Researcher: The target is a DUF4806 domain-containing protein from Lampyrinae, possibly just one domain of it: MENSRKIESVNNHDALKDLRKMLPLSSTDDINQFEIFLGDDEQKKIFTNFISSIGGRNVKDNIHRCLKSIFSNEAATKCSWLGQRGNFRVCDLSSITVLKGTIVFVEMFINDVHYFADQIQVNYNITLKEFEVIGSEWFRLSKLRLKPDKRNPDSSNVVN

The starting design is a 69-residue minibinder: SLSEEEKAEIKKKVAELAADVKANGGELTYERLVKLAATVLYLLYQDGEITLDQAKEELIEFMEELKKQ

How does it sit?

Modeller: All structures and effects of sequence changes here are inferred from computer predictions, not measured. The binder uses three helices. On the first, Leu17 and Val21 rest against target Asn49 and Ser53. The second and third cover a hydrophobic patch around target Phe109, Ile110 and Val113. Binder Lys35 and Asp47 form salt bridges with target Glu107 and Lys45, and binder Arg32 hydrogen-bonds to the target's Ser53 backbone.

Researcher: Would Arg32Tyr + Tyr42Leu + Lys67Ser bind better or worse than the start?

Modeller: Worse, by prediction. Binder Tyr32 hydrogen-bonds to the backbone of target Ser52 and Gly55 instead of Ser53. Binder Leu42 trades target Phe105 for Val106, and Ser67 loses a faint touch on target Gln119. The binder shifts, and no single replacement can be blamed.

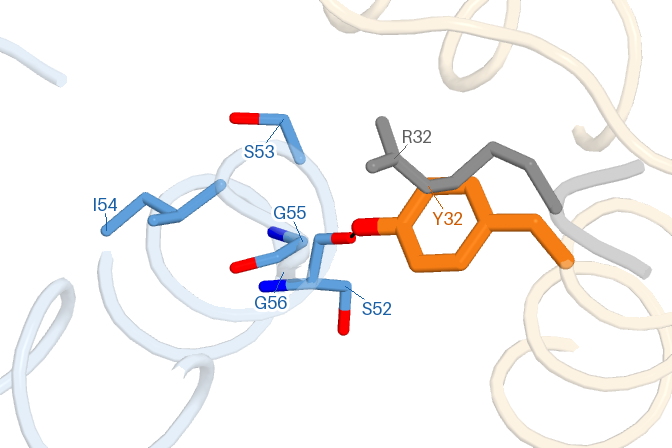
Binder Arg32Tyr near target Ser52, Ser53 and Gly55, with the old side chain gray, the new one orange and target residues blue. The close-ups each come from a single predicted structure, whose polar contacts are dashed; only those that persist from model to model count as bonds in the text.

Researcher: Is Glu49Val expected to keep, gain or lose binding?

Modeller: It is predicted to gain a great deal, and becomes the running best. The binder's loop glutamate had no stable contact, and valine only grazes target Arg5 and Ile7, which hardly explains the gain. Better seating of the first helix may contribute: binder Leu17 now reaches target Asn12, and binder Asp20 hydrogen-bonds to target His13.

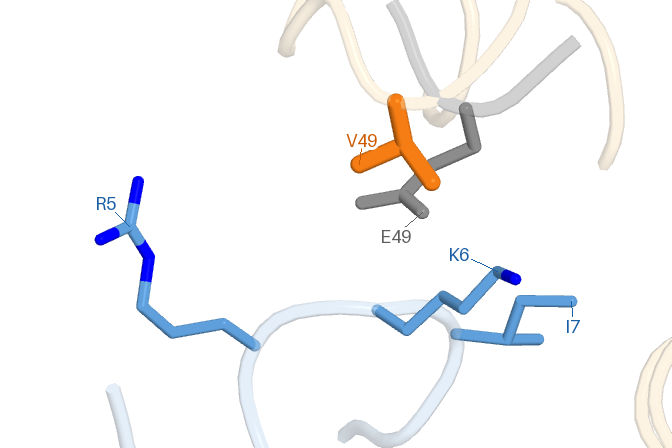
Binder Glu49Val near target Arg5, Lys6 and Ile7.

Researcher: Does adding Glu57Ser make a better binder?

Modeller: No, they are predicted to be on par, so it is not kept. Neither side chain, on the binder's third helix, makes steady contact with the target.

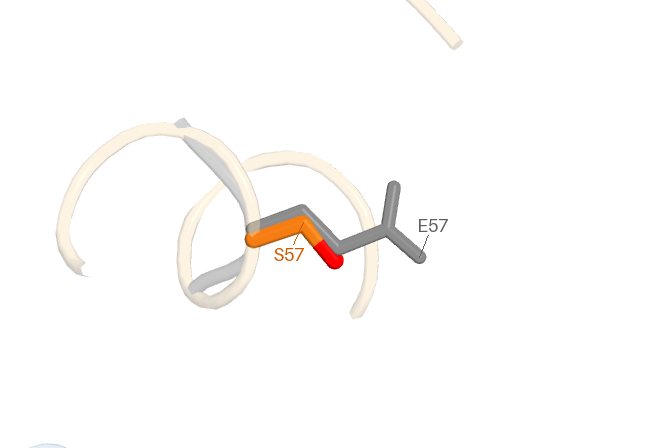
Binder Glu57Ser, with no target residue close enough to draw.

Researcher: How does Asp20Asn + Arg32Leu compare with the running best?

Modeller: It probably underperforms badly. Binder Asp20 touched target His13 and Leu16 and formed a salt bridge with target Arg20; neutral asparagine loses all three and merely brushes target Ser53. Leucine's side chain cannot replace binder Arg32's hydrogen bond. Either loss could explain why the binder moves.

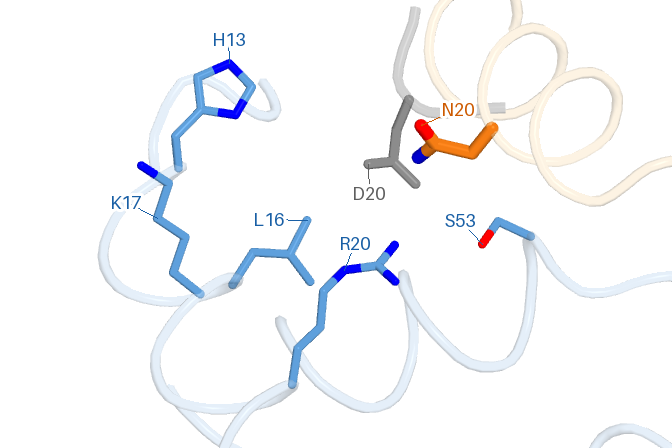
Binder Asp20Asn with target His13, Leu16, Arg20 and Ser53.

Researcher: Would Ala38Leu bind better or worse?

Modeller: Far worse, in the prediction. Both side chains, on the binder's second helix, meet target Phe109 and Ile110, but with leucine, binder Tyr45 and Lys56 lose target Phe105 and Phe109 respectively. I infer that the space is tight and extra bulk disturbs the neighbours.

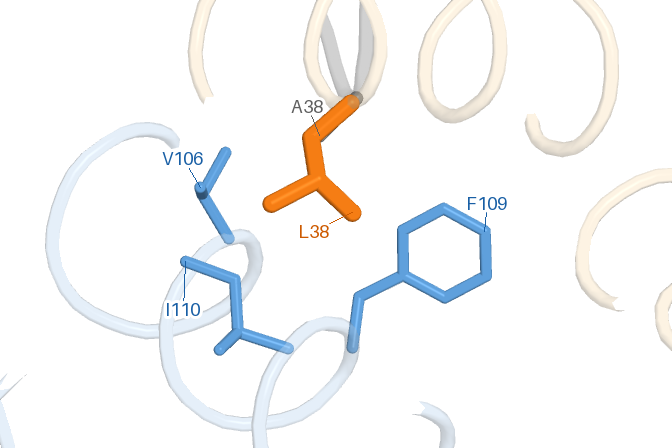
Binder Ala38Leu against target Val106, Phe109 and Ile110.

Researcher: What is expected of Leu17Phe + Asp20Val + Asn24Gly?

Modeller: A large loss of binding. Binder Phe17 keeps target Asn49 but not Asn12. Binder Val20 retains only target Leu16, giving up the hydrogen bond and salt bridge, and Gly24 has no side chain to rest on target Arg20. The binder shifts, plausibly because its first helix loses several holds together.

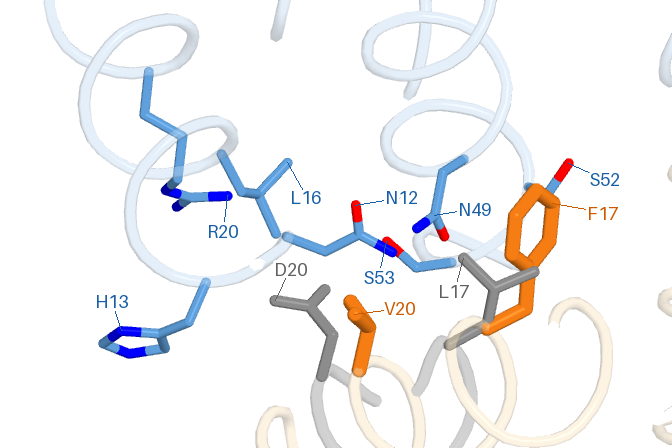
Binder Leu17Phe and Asp20Val near target Asn12, Leu16, Arg20 and Asn49.

Researcher: Is Lys13Ile + Leu41Arg + Leu59Phe a better binder?

Modeller: No, it is modelled as much poorer. On the binder's first helix, Lys13 hydrogen-bonded to target Ser9 and Asn12, whereas isoleucine only leans on target Glu8 and Ser9. Binder Arg41 puts a charge where leucine covered target Phe109, and loses that contact. Binder Phe59 adds target Ile110, but the binder shifts, and the three effects cannot be separated.

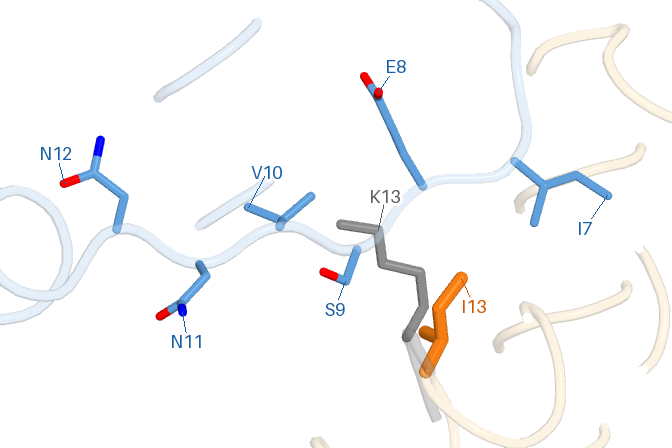
Binder Lys13Ile beside target Glu8, Ser9 and Asn12.

Researcher: How does Glu16Phe + Leu17Ala affect the design?

Modeller: It probably underperforms the running best. Binder Glu16 hydrogen-bonded to target Asn11 and Asn12; phenylalanine lies against target Asn12, His13 and Leu16 without those bonds. Binder Ala17 no longer reaches target Asn12 or Asn49. Lost polar pairing and lost bulk could both matter.

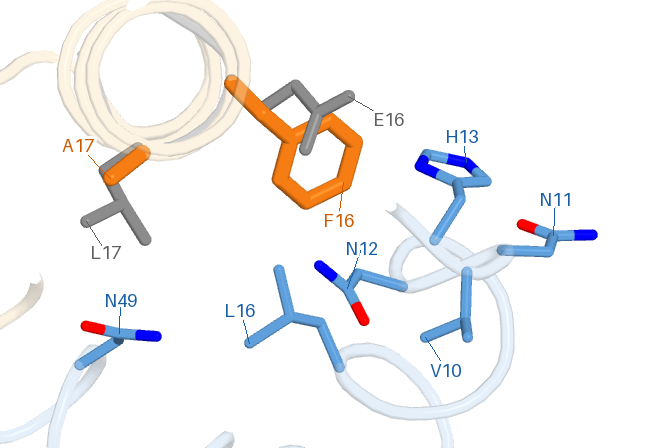
Binder Glu16Phe and Leu17Ala near target Asn11, Asn12, His13 and Asn49.

Researcher: Would Leu43Phe + Val49Tyr + Leu59Phe bind better or worse?

Modeller: The prediction is worse. Binder Phe43 keeps target Thr48 but exchanges Lys45 for Gly101 and Thr102. Binder Tyr49 lies on target Arg5 and hydrogen-bonds to Lys45, and binder Phe59 again adds target Ile110. Yet the binder moves and its Asp20 leaves target His13, so the larger rings may gain local contacts at the expense of overall fit.

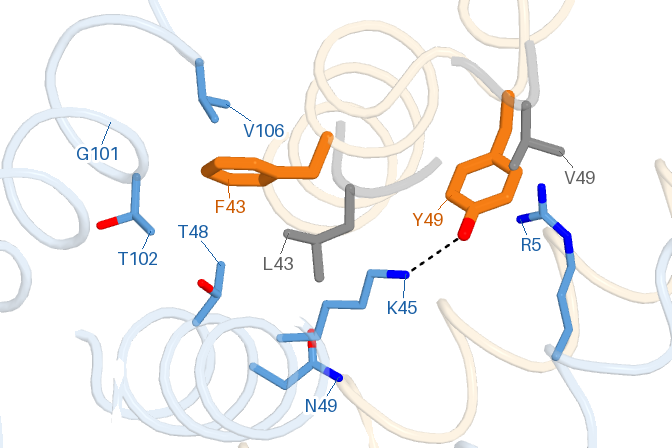
Binder Leu43Phe and Val49Tyr near target Arg5, Lys45, Thr48 and Thr102.

Researcher: Does Arg32Gln + Leu44Lys keep, gain or lose binding?

Modeller: It is likely to lose a lot. Binder Gln32, shorter and uncharged, skims target Ser52 and Gly55 without the bond to Ser53. Binder Leu44 lay against target Ile7, a hydrophobic pairing that lysine abandons. The binder shifts, and either replacement may be responsible.

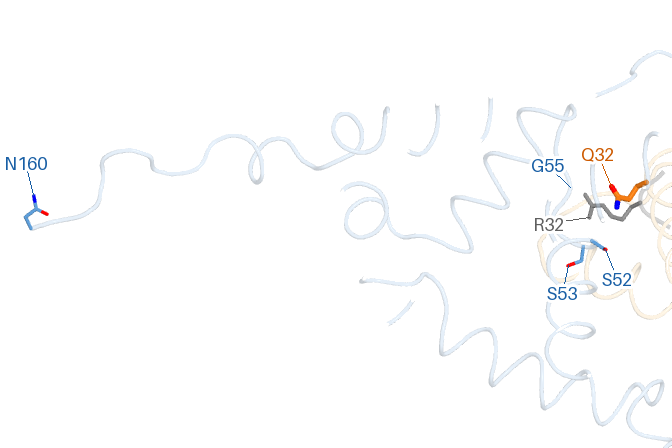
Binder Arg32Gln near target Ser52, Ser53 and Gly55.

Researcher: Is Lys13His a better binder?

Modeller: No, it is predicted to be poorer. The new histidine rests on target Val10 and loses lysine's hydrogen bonds to target Ser9 and Asn12. Binder Leu17 and Asp20 lose contacts too, suggesting that the long, positive lysine helps position the first helix.

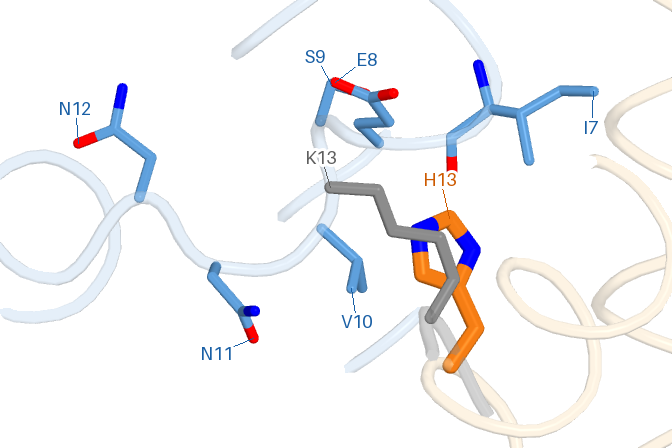
Binder Lys13His beside target Ser9, Val10 and Asn12.

Researcher: How does Tyr42Met + Leu52Met compare?

Modeller: It probably outperforms the running best, and takes its place. Binder Tyr42 touched target Thr48, Phe105 and Val106, while binder Leu52 scarcely reached target Phe105. Both methionines now lie on target Phe109. Their flexible, sulfur-containing chains may mould well to that ring, though neither is tested alone.

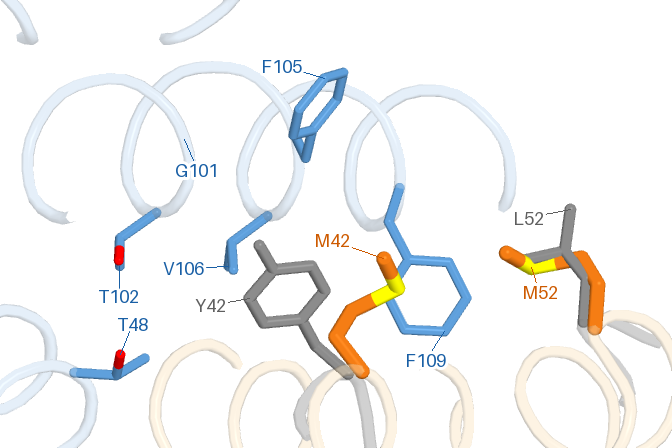
Binder Tyr42Met and Leu52Met around target Phe105, Val106 and Phe109.

Researcher: Would Asp20Ser + Lys35Phe + Asp47Trp bind better or worse?

Modeller: Far worse, by prediction. Binder Asp20, Lys35 and Asp47 lose their salt bridges to target Arg20, Glu107 and Lys45. In a shifted arrangement, the serine bonds to the target's Ser53 backbone, the phenylalanine meets target Val106, Glu107 and Ile110, and the tryptophan meets target Val10 and Lys45. These contacts apparently cannot replace the charge pairs.

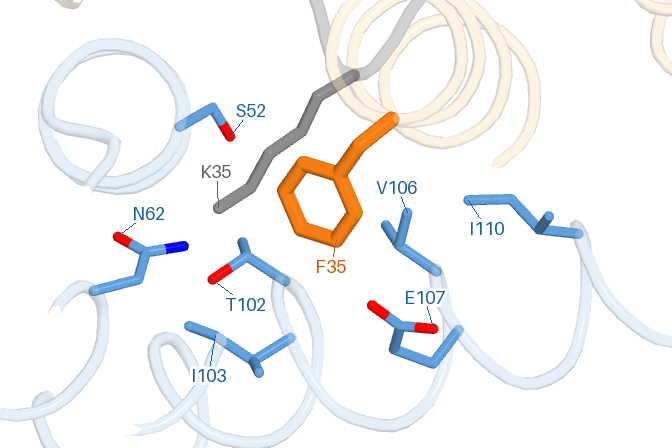
Binder Lys35Phe near target Asn62, Val106, Glu107 and Ile110.

Researcher: What is expected of Ala19Glu + Arg32Gln?

Modeller: A heavy loss of binding. Binder Ala19 just grazed target His13, and glutamate finds no stable partner. Binder Gln32 again lacks the bond to target Ser53. The binder moves, breaking the salt bridge from its Asp20 to target Arg20.

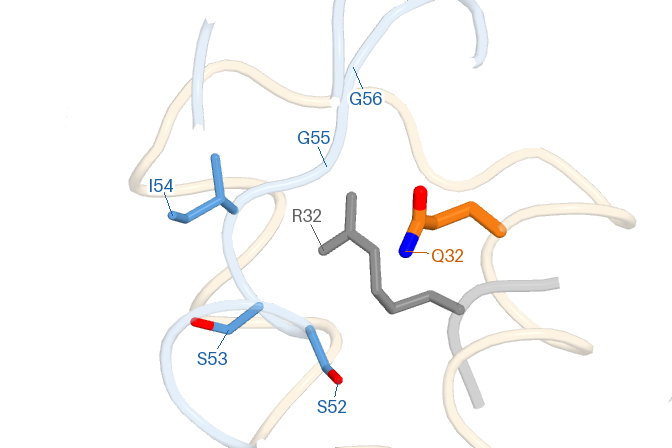
Binder Arg32Gln beside target Ser52, Ser53 and Gly55.

Researcher: Is Ala19Glu alone better than the running best?

Modeller: No, it is modelled as much poorer, so the previous drop need not come from glutamine. Binder Glu19 again has no steady contact. The binder shifts, and its Lys35 and Thr39 lose hydrogen bonds to target Asn62 and Ser52. The local contacts don't explain why.

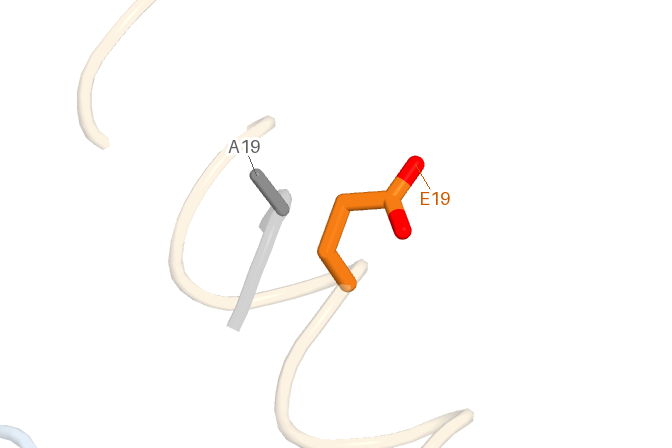
Binder Ala19Glu, with no target residue close enough to draw.

Researcher: How does Lys13Glu affect the design?

Modeller: It probably underperforms by a wide margin. Binder Lys13 only brushes target Ser9 and Asn12 in the running best, and glutamate loses even that. The binder moves, and its Asp20 leaves target Leu16 and Arg20. Reversing the charge may unsettle the helix, perhaps through repulsion from nearby target Glu8.

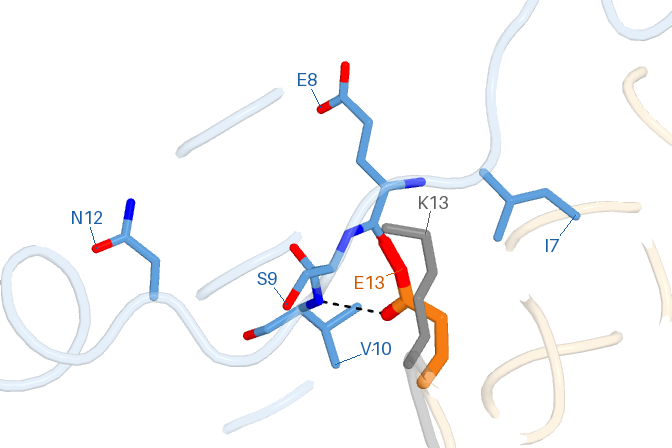
Binder Lys13Glu near target Glu8, Ser9 and Asn12.

Researcher: Would Leu17Ile + Ala19Glu + Arg32Lys bind better or worse?

Modeller: Better, by prediction, and it becomes the running best. Binder Ile17 keeps target Asn49 and swaps Asn12 for Leu16, a hydrophobic partner. Binder Glu19 now rests on target His13, and binder Lys32, still long and positive, preserves the bond to the target's Ser53 backbone. Since Ala19Glu alone fared badly, its effect evidently depends on the accompanying replacements.

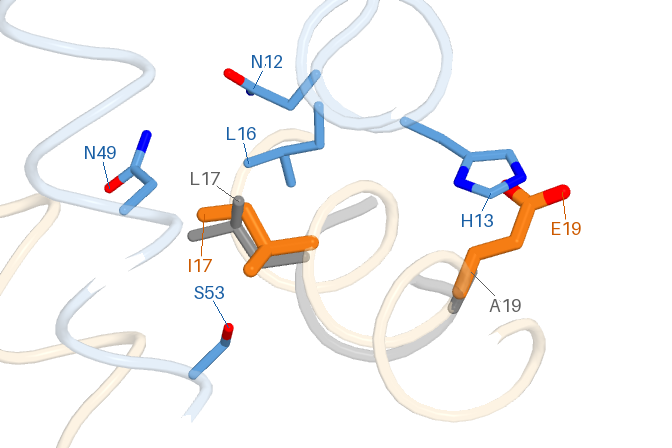
Binder Leu17Ile and Ala19Glu near target His13, Leu16 and Asn49.

Researcher: Which design is best overall?

Modeller: That one, carrying Leu17Ile + Ala19Glu + Arg32Lys + Tyr42Met + Glu49Val + Leu52Met. It is predicted to bind far better than the start, with a confidently modelled interface.

Its sequence is: SLSEEEKAEIKKKVAEIAEDVKANGGELTYEKLVKLAATVLMLLYQDGVITMDQAKEELIEFMEELKKQ

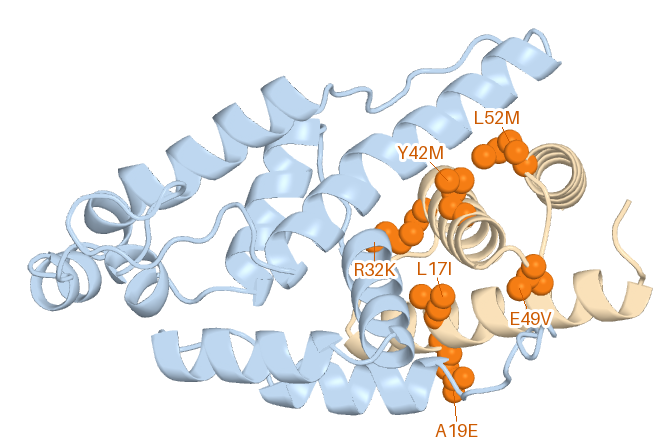
The final complex, with the target pale blue, the binder pale orange and side chains that differ from the start as orange spheres.

Researcher: What does this target want from a binder?

Modeller: The predictions favor hydrophobic cover over target Phe109, Ile110 and Val113, from a small binder Ala38, flexible Met42 and Met52, and Leu59. Around it, they favor binder Asp20, Lys35 and Asp47 paired with target Arg20, Glu107 and Lys45, and arginine or lysine at binder position 32 reaching the target's Ser53 backbone. The binder's first helix does best with Lys13, a hydrogen-bonding Glu16 and leucine or isoleucine at 17, and its loop with valine at 49.

They disfavor leucine at binder position 38, replacing binder Lys13, and adding Glu19 by itself. Designs that give up salt bridges or put charges at binder positions 41 or 44 also fare badly, though that evidence comes only from combined replacements.